Researcher: The target is a cytoplasmic protein from Enterobacterales, possibly just one domain of it.

Target sequence: MMRTPENVILSALGNGGRIKSFYRRAVQGPQSAKTQLADGYVLDLPGERGEVILSHVDFLSVKTKLVETEACEQAVGNTRFGGSTWVLQHESDD

Starting minibinder sequence: SKEARKQIKKDLKILRIMLQVVKIQFVYLVDQLTSIITEGGSKEEKQKFKNDLADFLEAVSQAIDFRAKIIKKAKRDGLEELLQ

Modelled complex:
């Protein structure tokens, strides 16, 4: 999969874009074994100009600058489906 | 009722998430397979692809089943207009 450069991702987020994460998890085992792993990420471009599928490496390159919001999850049989929205972290000191 | 409408709308939101998971899993599978074919795959990489394919097919099945349940609820409650 083609990489999306960090500066391109951050520019889109600064202009009103958002990252959406989506995941599916098994509902089994101890609570500590339910480590959250996102199954994929999509960058929703500003102005509804479409979306770009991001690799895990792309998301990790910007993750420390983001805040997770609008999280939801639902069990469907023996699995959990969920998603979150990620936006630029608002820094009052910077 | 308002509660029935809210539940169906919530279920439809979850279905959209399930379908996005399926879409993203498919894109990743195509990328994995392309890499194995063009660059050669280790035994571990080929096994990961097989496991991820099985997981994808289960996700597709779950989405189909969940959609069928939403349709049944909407018909039972007279809310088919929400299925647009």
């Amino acid at each position: 999969m083609m990489r999306t450069p960090e500066n391109v991702i951050l520019s889109a987020l600064g202009n009103g874009g958002r990252i959406k994460s989506f995941y599916r998890r098994a509902v089994q085992g101890p609570q500590s074994a339910k480590t959250q792993l996102a199954d994929g990420y999509v960058l929703d471009l500003p102005g509804e100009r479409g979306e770009v599928i991001l690799s895990h490496v792309d998301f990790l390159s910007v993750k420390t600058k983001l805040v997770e919001t609008e999280a939801c999850e639902q069990a469907v049989g023996n699995t959990r489906f969920g998603g979150s929205t990620w936006v630029l972290q608002h820094e009052s000191d910077d | 009722s308002k509660e029935a409408r809210k539940q169906i709308k919530k279920d439809l939101k979850i279905l959209r998430i399930m379908l996005q998971v399926v879409k993203i899993q498919f894109v990743y599978l195509v990328d994995q397979l392309t890499s194995i074919i063009t660059e050669g795959g280790s035994k571990e990489e080929k096994q990961k692809f097989k496991n991820d394919l099985a997981d994808f097919l289960e996700a597709v099945s779950q989405a189909i089943d969940f959609r069928a349940k939403i349709i049944k609820k909407a018909k039972r409650d007279g809310l088919e207009e929400l299925l647009q």

Modeller: The complexes are computed models, so every structure and binding outcome here is a prediction rather than a measurement.

Researcher: What does I14V do? Ile14, on the binder's first helix, rests against the target's Gln74.

Modeller: By the model, the variant is about as likely to bind as the starting design, which stays as the template. Valine is one carbon smaller but still reaches Gln74, so that carbon seems to add little.

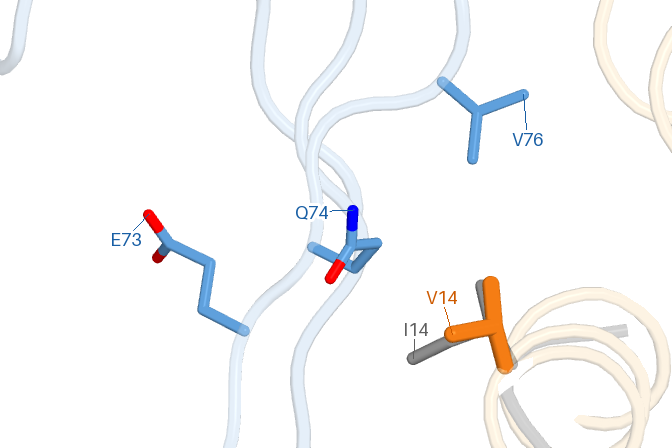
I14V is shown near the target's Glu73, Gln74 and Val76, with the old side chain gray, the new one orange and target residues blue. These views use one predicted model apiece and draw its polar contacts as dashes; the discussion ignores those that don't recur across predictions.

Researcher: What about M18Q+I24R? Both are on the first helix, where Met18 lies against the target's Val76 and Phe81, and Ile24 against its Phe22, Gly40 and Val42.

Modeller: The model makes this variant far less likely to bind, and it is dropped. No reliable pose emerges, so its contacts are unknown. Putting a polar amide and a positive charge against largely nonpolar surfaces is probably costly, though either mutation could be responsible.

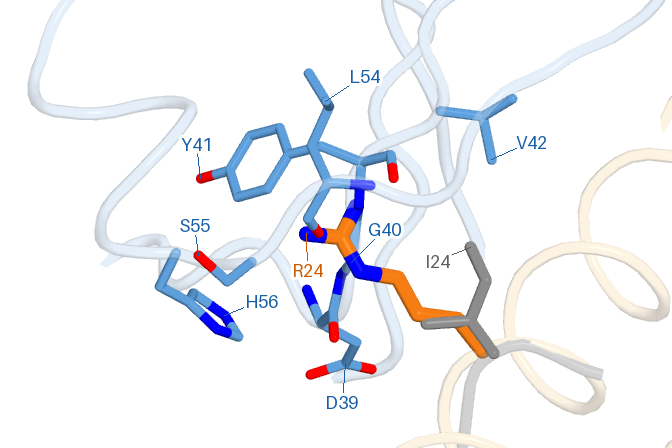
I24R is laid onto the template's pose, near the target's Asp39, Gly40, Tyr41 and Val42.

Researcher: On the binder's second helix, Glu58 forms a salt bridge with the target's Arg24. How does E58D fare?

Modeller: The predicted chance of binding hardly moves, and the template is unchanged. Aspartate keeps the salt bridge, although the binder's Val21 loses contact with the target's Phe81. Arginine is long and flexible, which may let it meet a shorter acid.

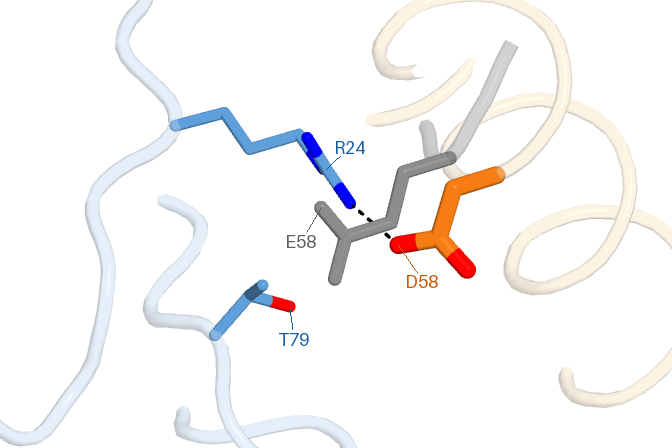
E58D is shown with the target's Arg24 and Thr79.

Researcher: And E58Q, which takes the charge out of that same salt bridge?

Modeller: This variant is neither more nor less likely to bind, by the model, so Glu58 stays. Glutamine lies against the target's Arg24 and hydrogen-bonds to it. The binder's Ile17 and Val21 come away from the target's Phe81, and its Asp55 loses a backbone hydrogen bond to Arg24. A neutral polar partner is apparently enough at position 58.

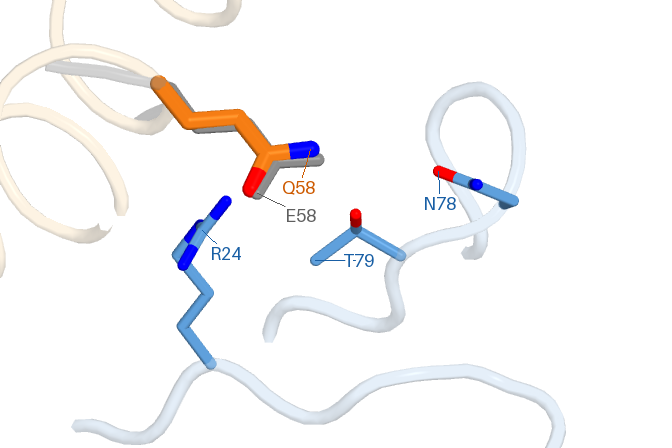
E58Q is shown with the target's Arg24, Asn78 and Thr79.

Researcher: How about M18K+E58R? That replaces the methionine against the target's Val76 and Phe81, and the glutamate paired with its Arg24.

Modeller: Binding becomes far less likely in the prediction, and neither mutation is kept. The model cannot place this binder with confidence. Lysine would bring a charge onto a hydrophobic patch, while arginine would face another arginine. Both are plausible penalties, but this variant cannot separate them.

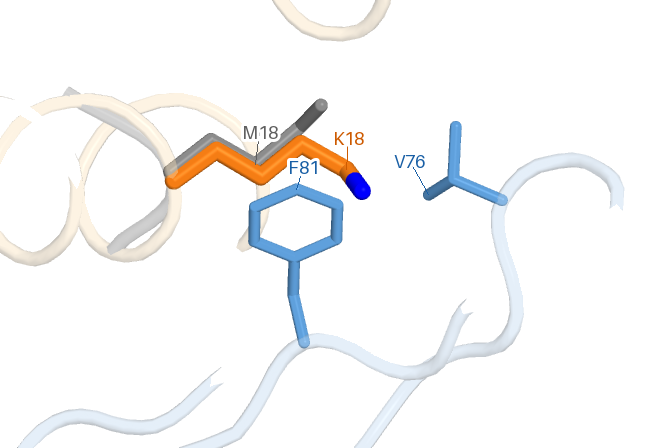
M18K is laid onto the template's pose, beside the target's Val76 and Phe81.

Researcher: Lys10, on the binder's first helix, only grazes the target's Gln74. What happens with K10E?

Modeller: The model rates it about as likely to bind as the template, which stands. Glutamate makes no lasting contact with the target. This position probably lies too far toward the rim for its charge to matter much.

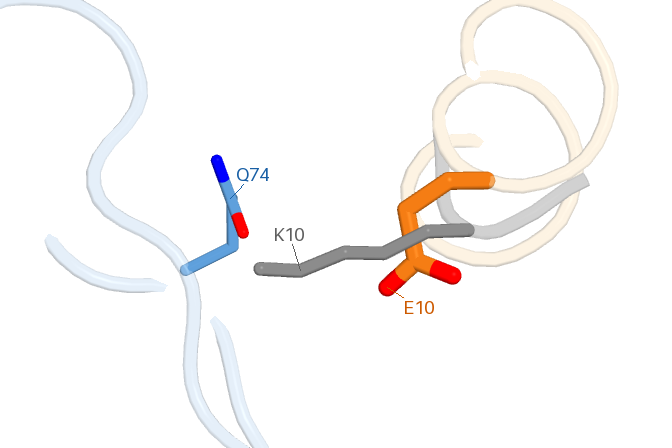
K10E is shown with the target's Gln74.

Researcher: What comes of K23L+A59E? Lys23, on the first helix, has a salt bridge to the target's Glu51, and Ala59, on the second, touches its Arg24.

Modeller: This one is less likely to bind, by the model, and is set aside. It has no dependable pose. Leucine cannot form the salt bridge, and glutamate, despite complementing arginine's charge, may be too bulky for alanine's place. Either could account for the loss.

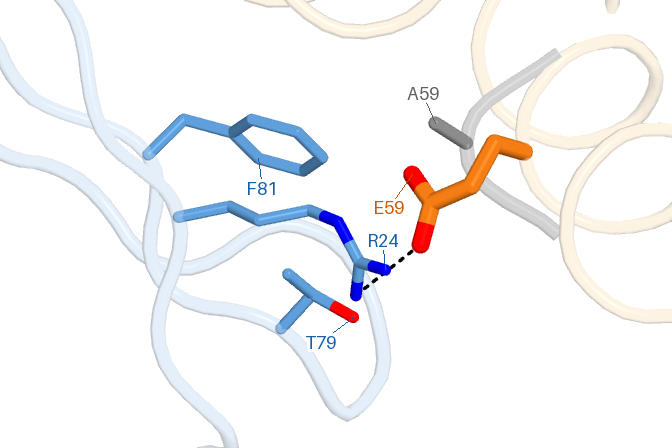
A59E is shown with the target's Arg24, Thr79 and Phe81.

Researcher: Gln62, on the binder's second helix, hydrogen-bonds to the target's Arg24 and Thr79 and leans on its Phe81. What does Q62N do?

Modeller: It makes the design less likely to bind in the model, so Gln62 stays. The predicted pose is too uncertain to give contacts. Asparagine has the same amide on a side chain one carbon shorter, which suggests that reach matters here.

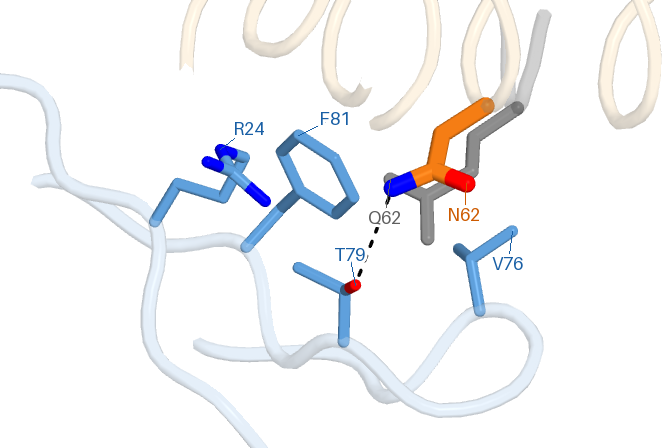
Q62N is shown with the target's Arg24, Val76, Thr79 and Phe81.

Researcher: And I14M+D55N? Ile14 touches the target's Gln74, while Asp55, on the second helix, holds its Arg24 through a salt bridge and a backbone hydrogen bond.

Modeller: By the model, this variant is more likely to bind, and it becomes the template. Met14 keeps the contact with Gln74 and extends to the target's Phe81. Asn55 only brushes Arg24, and the binder's Val21 no longer touches that arginine. Methionine's longer reach onto an aromatic ring could be the benefit, but neither mutation appears alone, so the credit belongs to the pair.

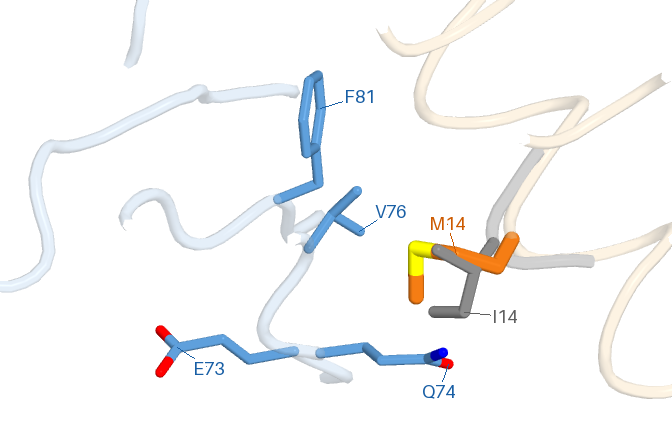
I14M is shown with the target's Glu73, Gln74, Val76 and Phe81.

Researcher: How does Q62N fare on this template? Here Gln62 hydrogen-bonds to the backbone of the target's Val76, besides contacting Arg24, Thr79 and Phe81.

Modeller: Again the model finds it less likely to bind, and it is not kept. Asn62 retains the Arg24 hydrogen bond and the Phe81 contact, but loses the bonds to Thr79 and Val76. Elsewhere, the binder's Met14 gains the target's Glu73 and its Asn55 bonds to Arg24, while its Tyr28 leaves the target's His56. The shorter side chain seems unable to span all of glutamine's partners.

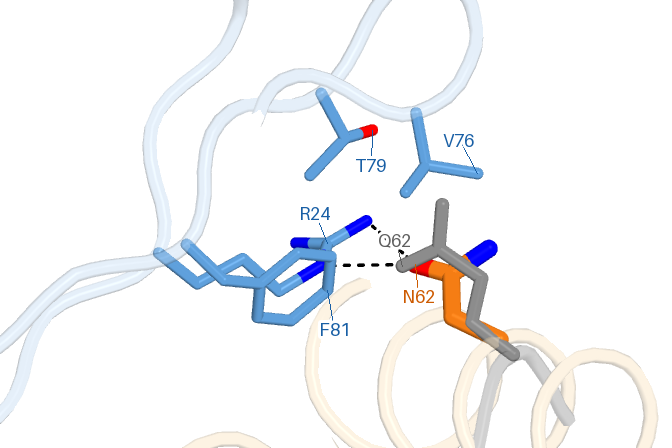
Q62N is shown on the updated template, with the target's Arg24, Val76, Thr79 and Phe81.

Researcher: What about E58R by itself? Glu58 still lies against the target's Arg24 and forms a salt bridge with it.

Modeller: The variant is predicted to be less likely to bind, so the template keeps glutamate. Arg58 puts a positive charge close to Arg24. The binder's Asn55 gains a hydrogen bond to Arg24, but its Gln62 loses the one to the target's Val76 backbone. Since aspartate and neutral glutamine are tolerated on the earlier template, repulsion is a likelier cause than the missing salt bridge.

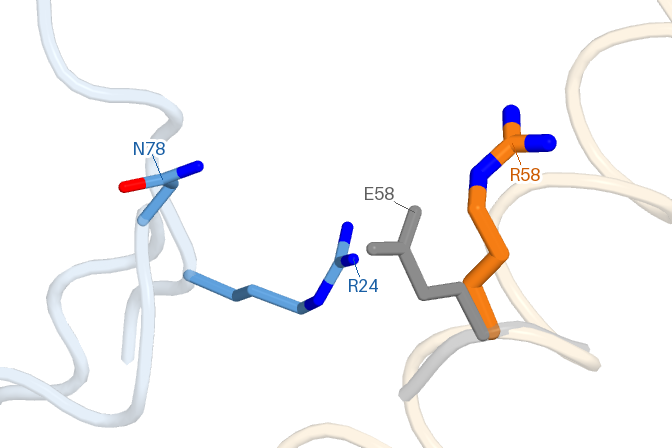
E58R is shown with the target's Arg24 and Asn78.

Researcher: What is the result of V27I+Q62Y? Val27, on the first helix, sits against the target's Ile53, and Gln62 bonds to its Arg24, Thr79 and Val76 while touching Phe81.

Modeller: The pair leaves the design far less likely to bind, by the model, and is discarded. Ile27 scarcely meets Ile53. Tyr62 lies against the target's Val76, Gly77, Thr79 and Phe81 but makes none of glutamine's hydrogen bonds, and the binder's Tyr28 loses its bond to the target's Leu54 backbone. Losing the bonds at position 62 would fit the asparagine results, though V27I may contribute too.

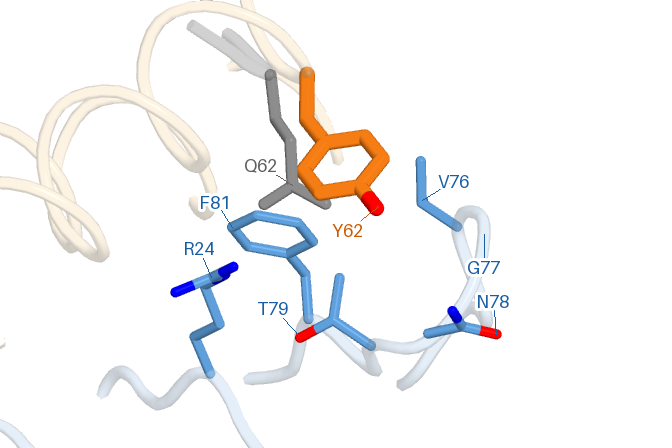
Q62Y is shown with the target's Arg24, Val76, Gly77, Asn78, Thr79 and Phe81.

Researcher: Gln20, on the binder's first helix, touches the target's Phe22 and hydrogen-bonds to its Glu51. What does Q20N do?

Modeller: It is more likely to bind, the model predicts, and it takes over as the template. Asn20 stays against Phe22 but gives up the Glu51 bond, while the binder's Met14 picks up the target's Glu73. These contacts don't explain the gain, since that Met14 contact also appears in variants that fare worse.

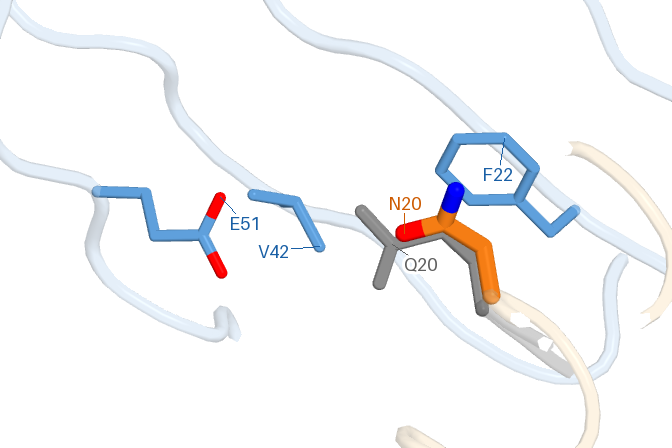
Q20N is shown with the target's Phe22, Val42 and Glu51.

Researcher: And Y28W? Tyr28, on the first helix, contacts the target's Met1, Gly40 and His56 and hydrogen-bonds to the backbone of its Leu54.

Modeller: Here the model makes binding more likely, and the mutation joins the template. Trp28 rests on the target's Met1 and Ile53 and hydrogen-bonds to its Asp39 backbone. The binder's Ile24 now touches Asp39, its Gln25 hydrogen-bonds to that residue, and its Ile17 reaches the target's Cys72. The larger indole probably suits this spot by covering nonpolar side chains while its NH meets a backbone carbonyl.

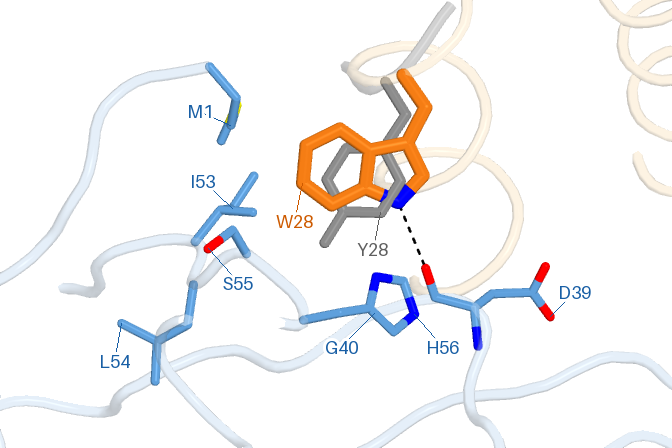
Y28W is shown with the target's Met1, Asp39, Gly40, Ile53, Leu54 and His56.

Researcher: What does V27T do where the binder's Val27 meets the target's Ile53?

Modeller: It is about as likely to bind as the template, by the model, so valine remains. Threonine keeps the Ile53 contact, and the binder's Trp28 gains one with the target's His56. Threonine has nearly valine's branched shape, which seems to matter more here than being wholly nonpolar.

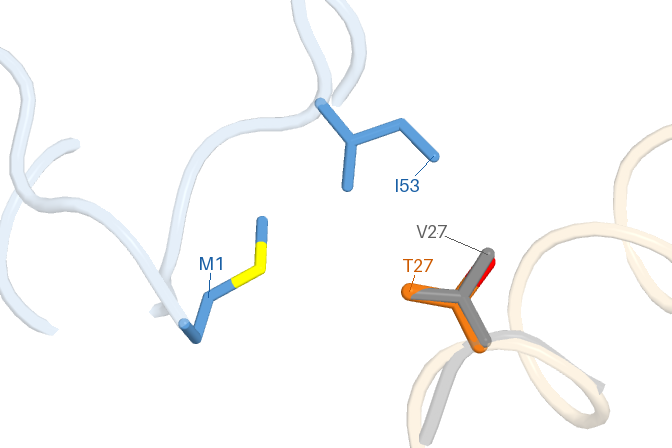
V27T is shown with the target's Met1 and Ile53.

Researcher: How about W28E? Trp28 covers the target's Met1 and Ile53 and bonds to its Asp39 backbone.

Modeller: The model judges this variant less likely to bind, and tryptophan stays. Glu28 makes only glancing contact with Asp39. The binder's Ile24 and Gln25 lose Asp39 and its Ile17 loses the target's Cys72, though its Lys23 gains Ile53 and its Ala59 gains Arg24. Removing the ring and placing one acid near another probably both count against it.

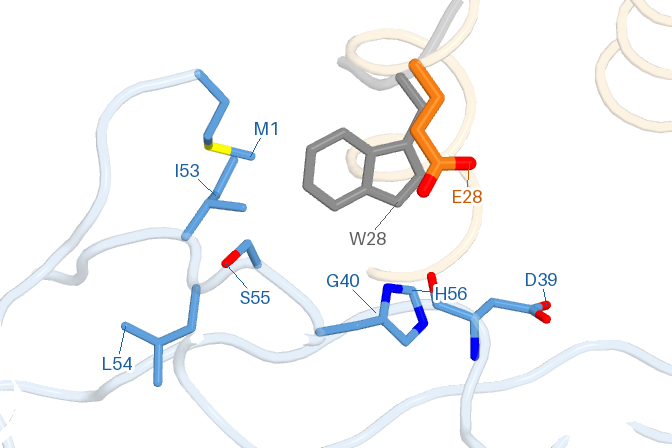
W28E is shown with the target's Met1, Asp39, Gly40, Ile53, Leu54 and His56.

Researcher: Which design comes out best overall?

Modeller: The one carrying I14M+Q20N+Y28W+D55N. By the model, it is far more likely to bind than the starting design, and its interface is predicted with confidence.

Final sequence: SKEARKQIKKDLKMLRIMLNVVKIQFVWLVDQLTSIITEGGSKEEKQKFKNDLANFLEAVSQAIDFRAKIIKKAKRDGLEELLQ

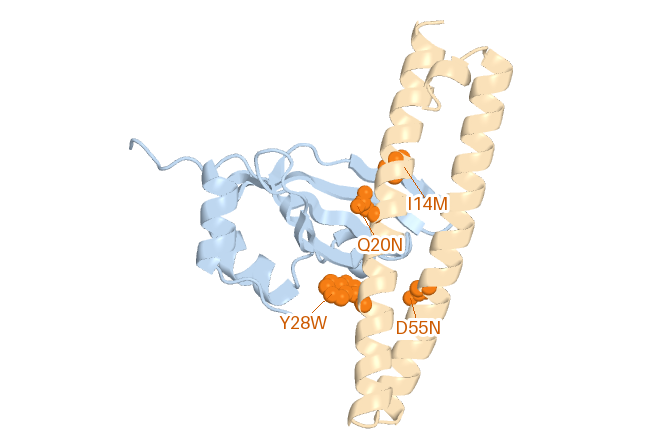
The whole final complex is shown with the target pale blue, the binder pale orange and the side chains that differ from the start as orange spheres.

Researcher: So what does this target want from a binder?

Modeller: The predictions favor a largely hydrophobic first helix laid across the target's strands. The binder's Met14, Ile17, Met18, Val21 and Ile24 cover the surface around the target's Phe22, Val76 and Phe81. Position 28 does best with tryptophan, which joins nonpolar packing to a backbone hydrogen bond, while valine or threonine serves at 27. Asparagine is favored at 20, and at 55 in company with Met14.

On the second helix, the predictions favor glutamine at 62, long enough to bond to the target's Arg24, Thr79 and Val76 backbone. Position 58 accepts an acid or glutamine opposite Arg24.

They argue against arginine at 58, glutamate at 28 and a shorter amide at 62. Evidence from paired mutations is less certain, but it also cautions against polar or charged residues at 18 and 24, tyrosine at 62, glutamate at 59, and giving up the salt bridge from the binder's Lys23 to the target's Glu51.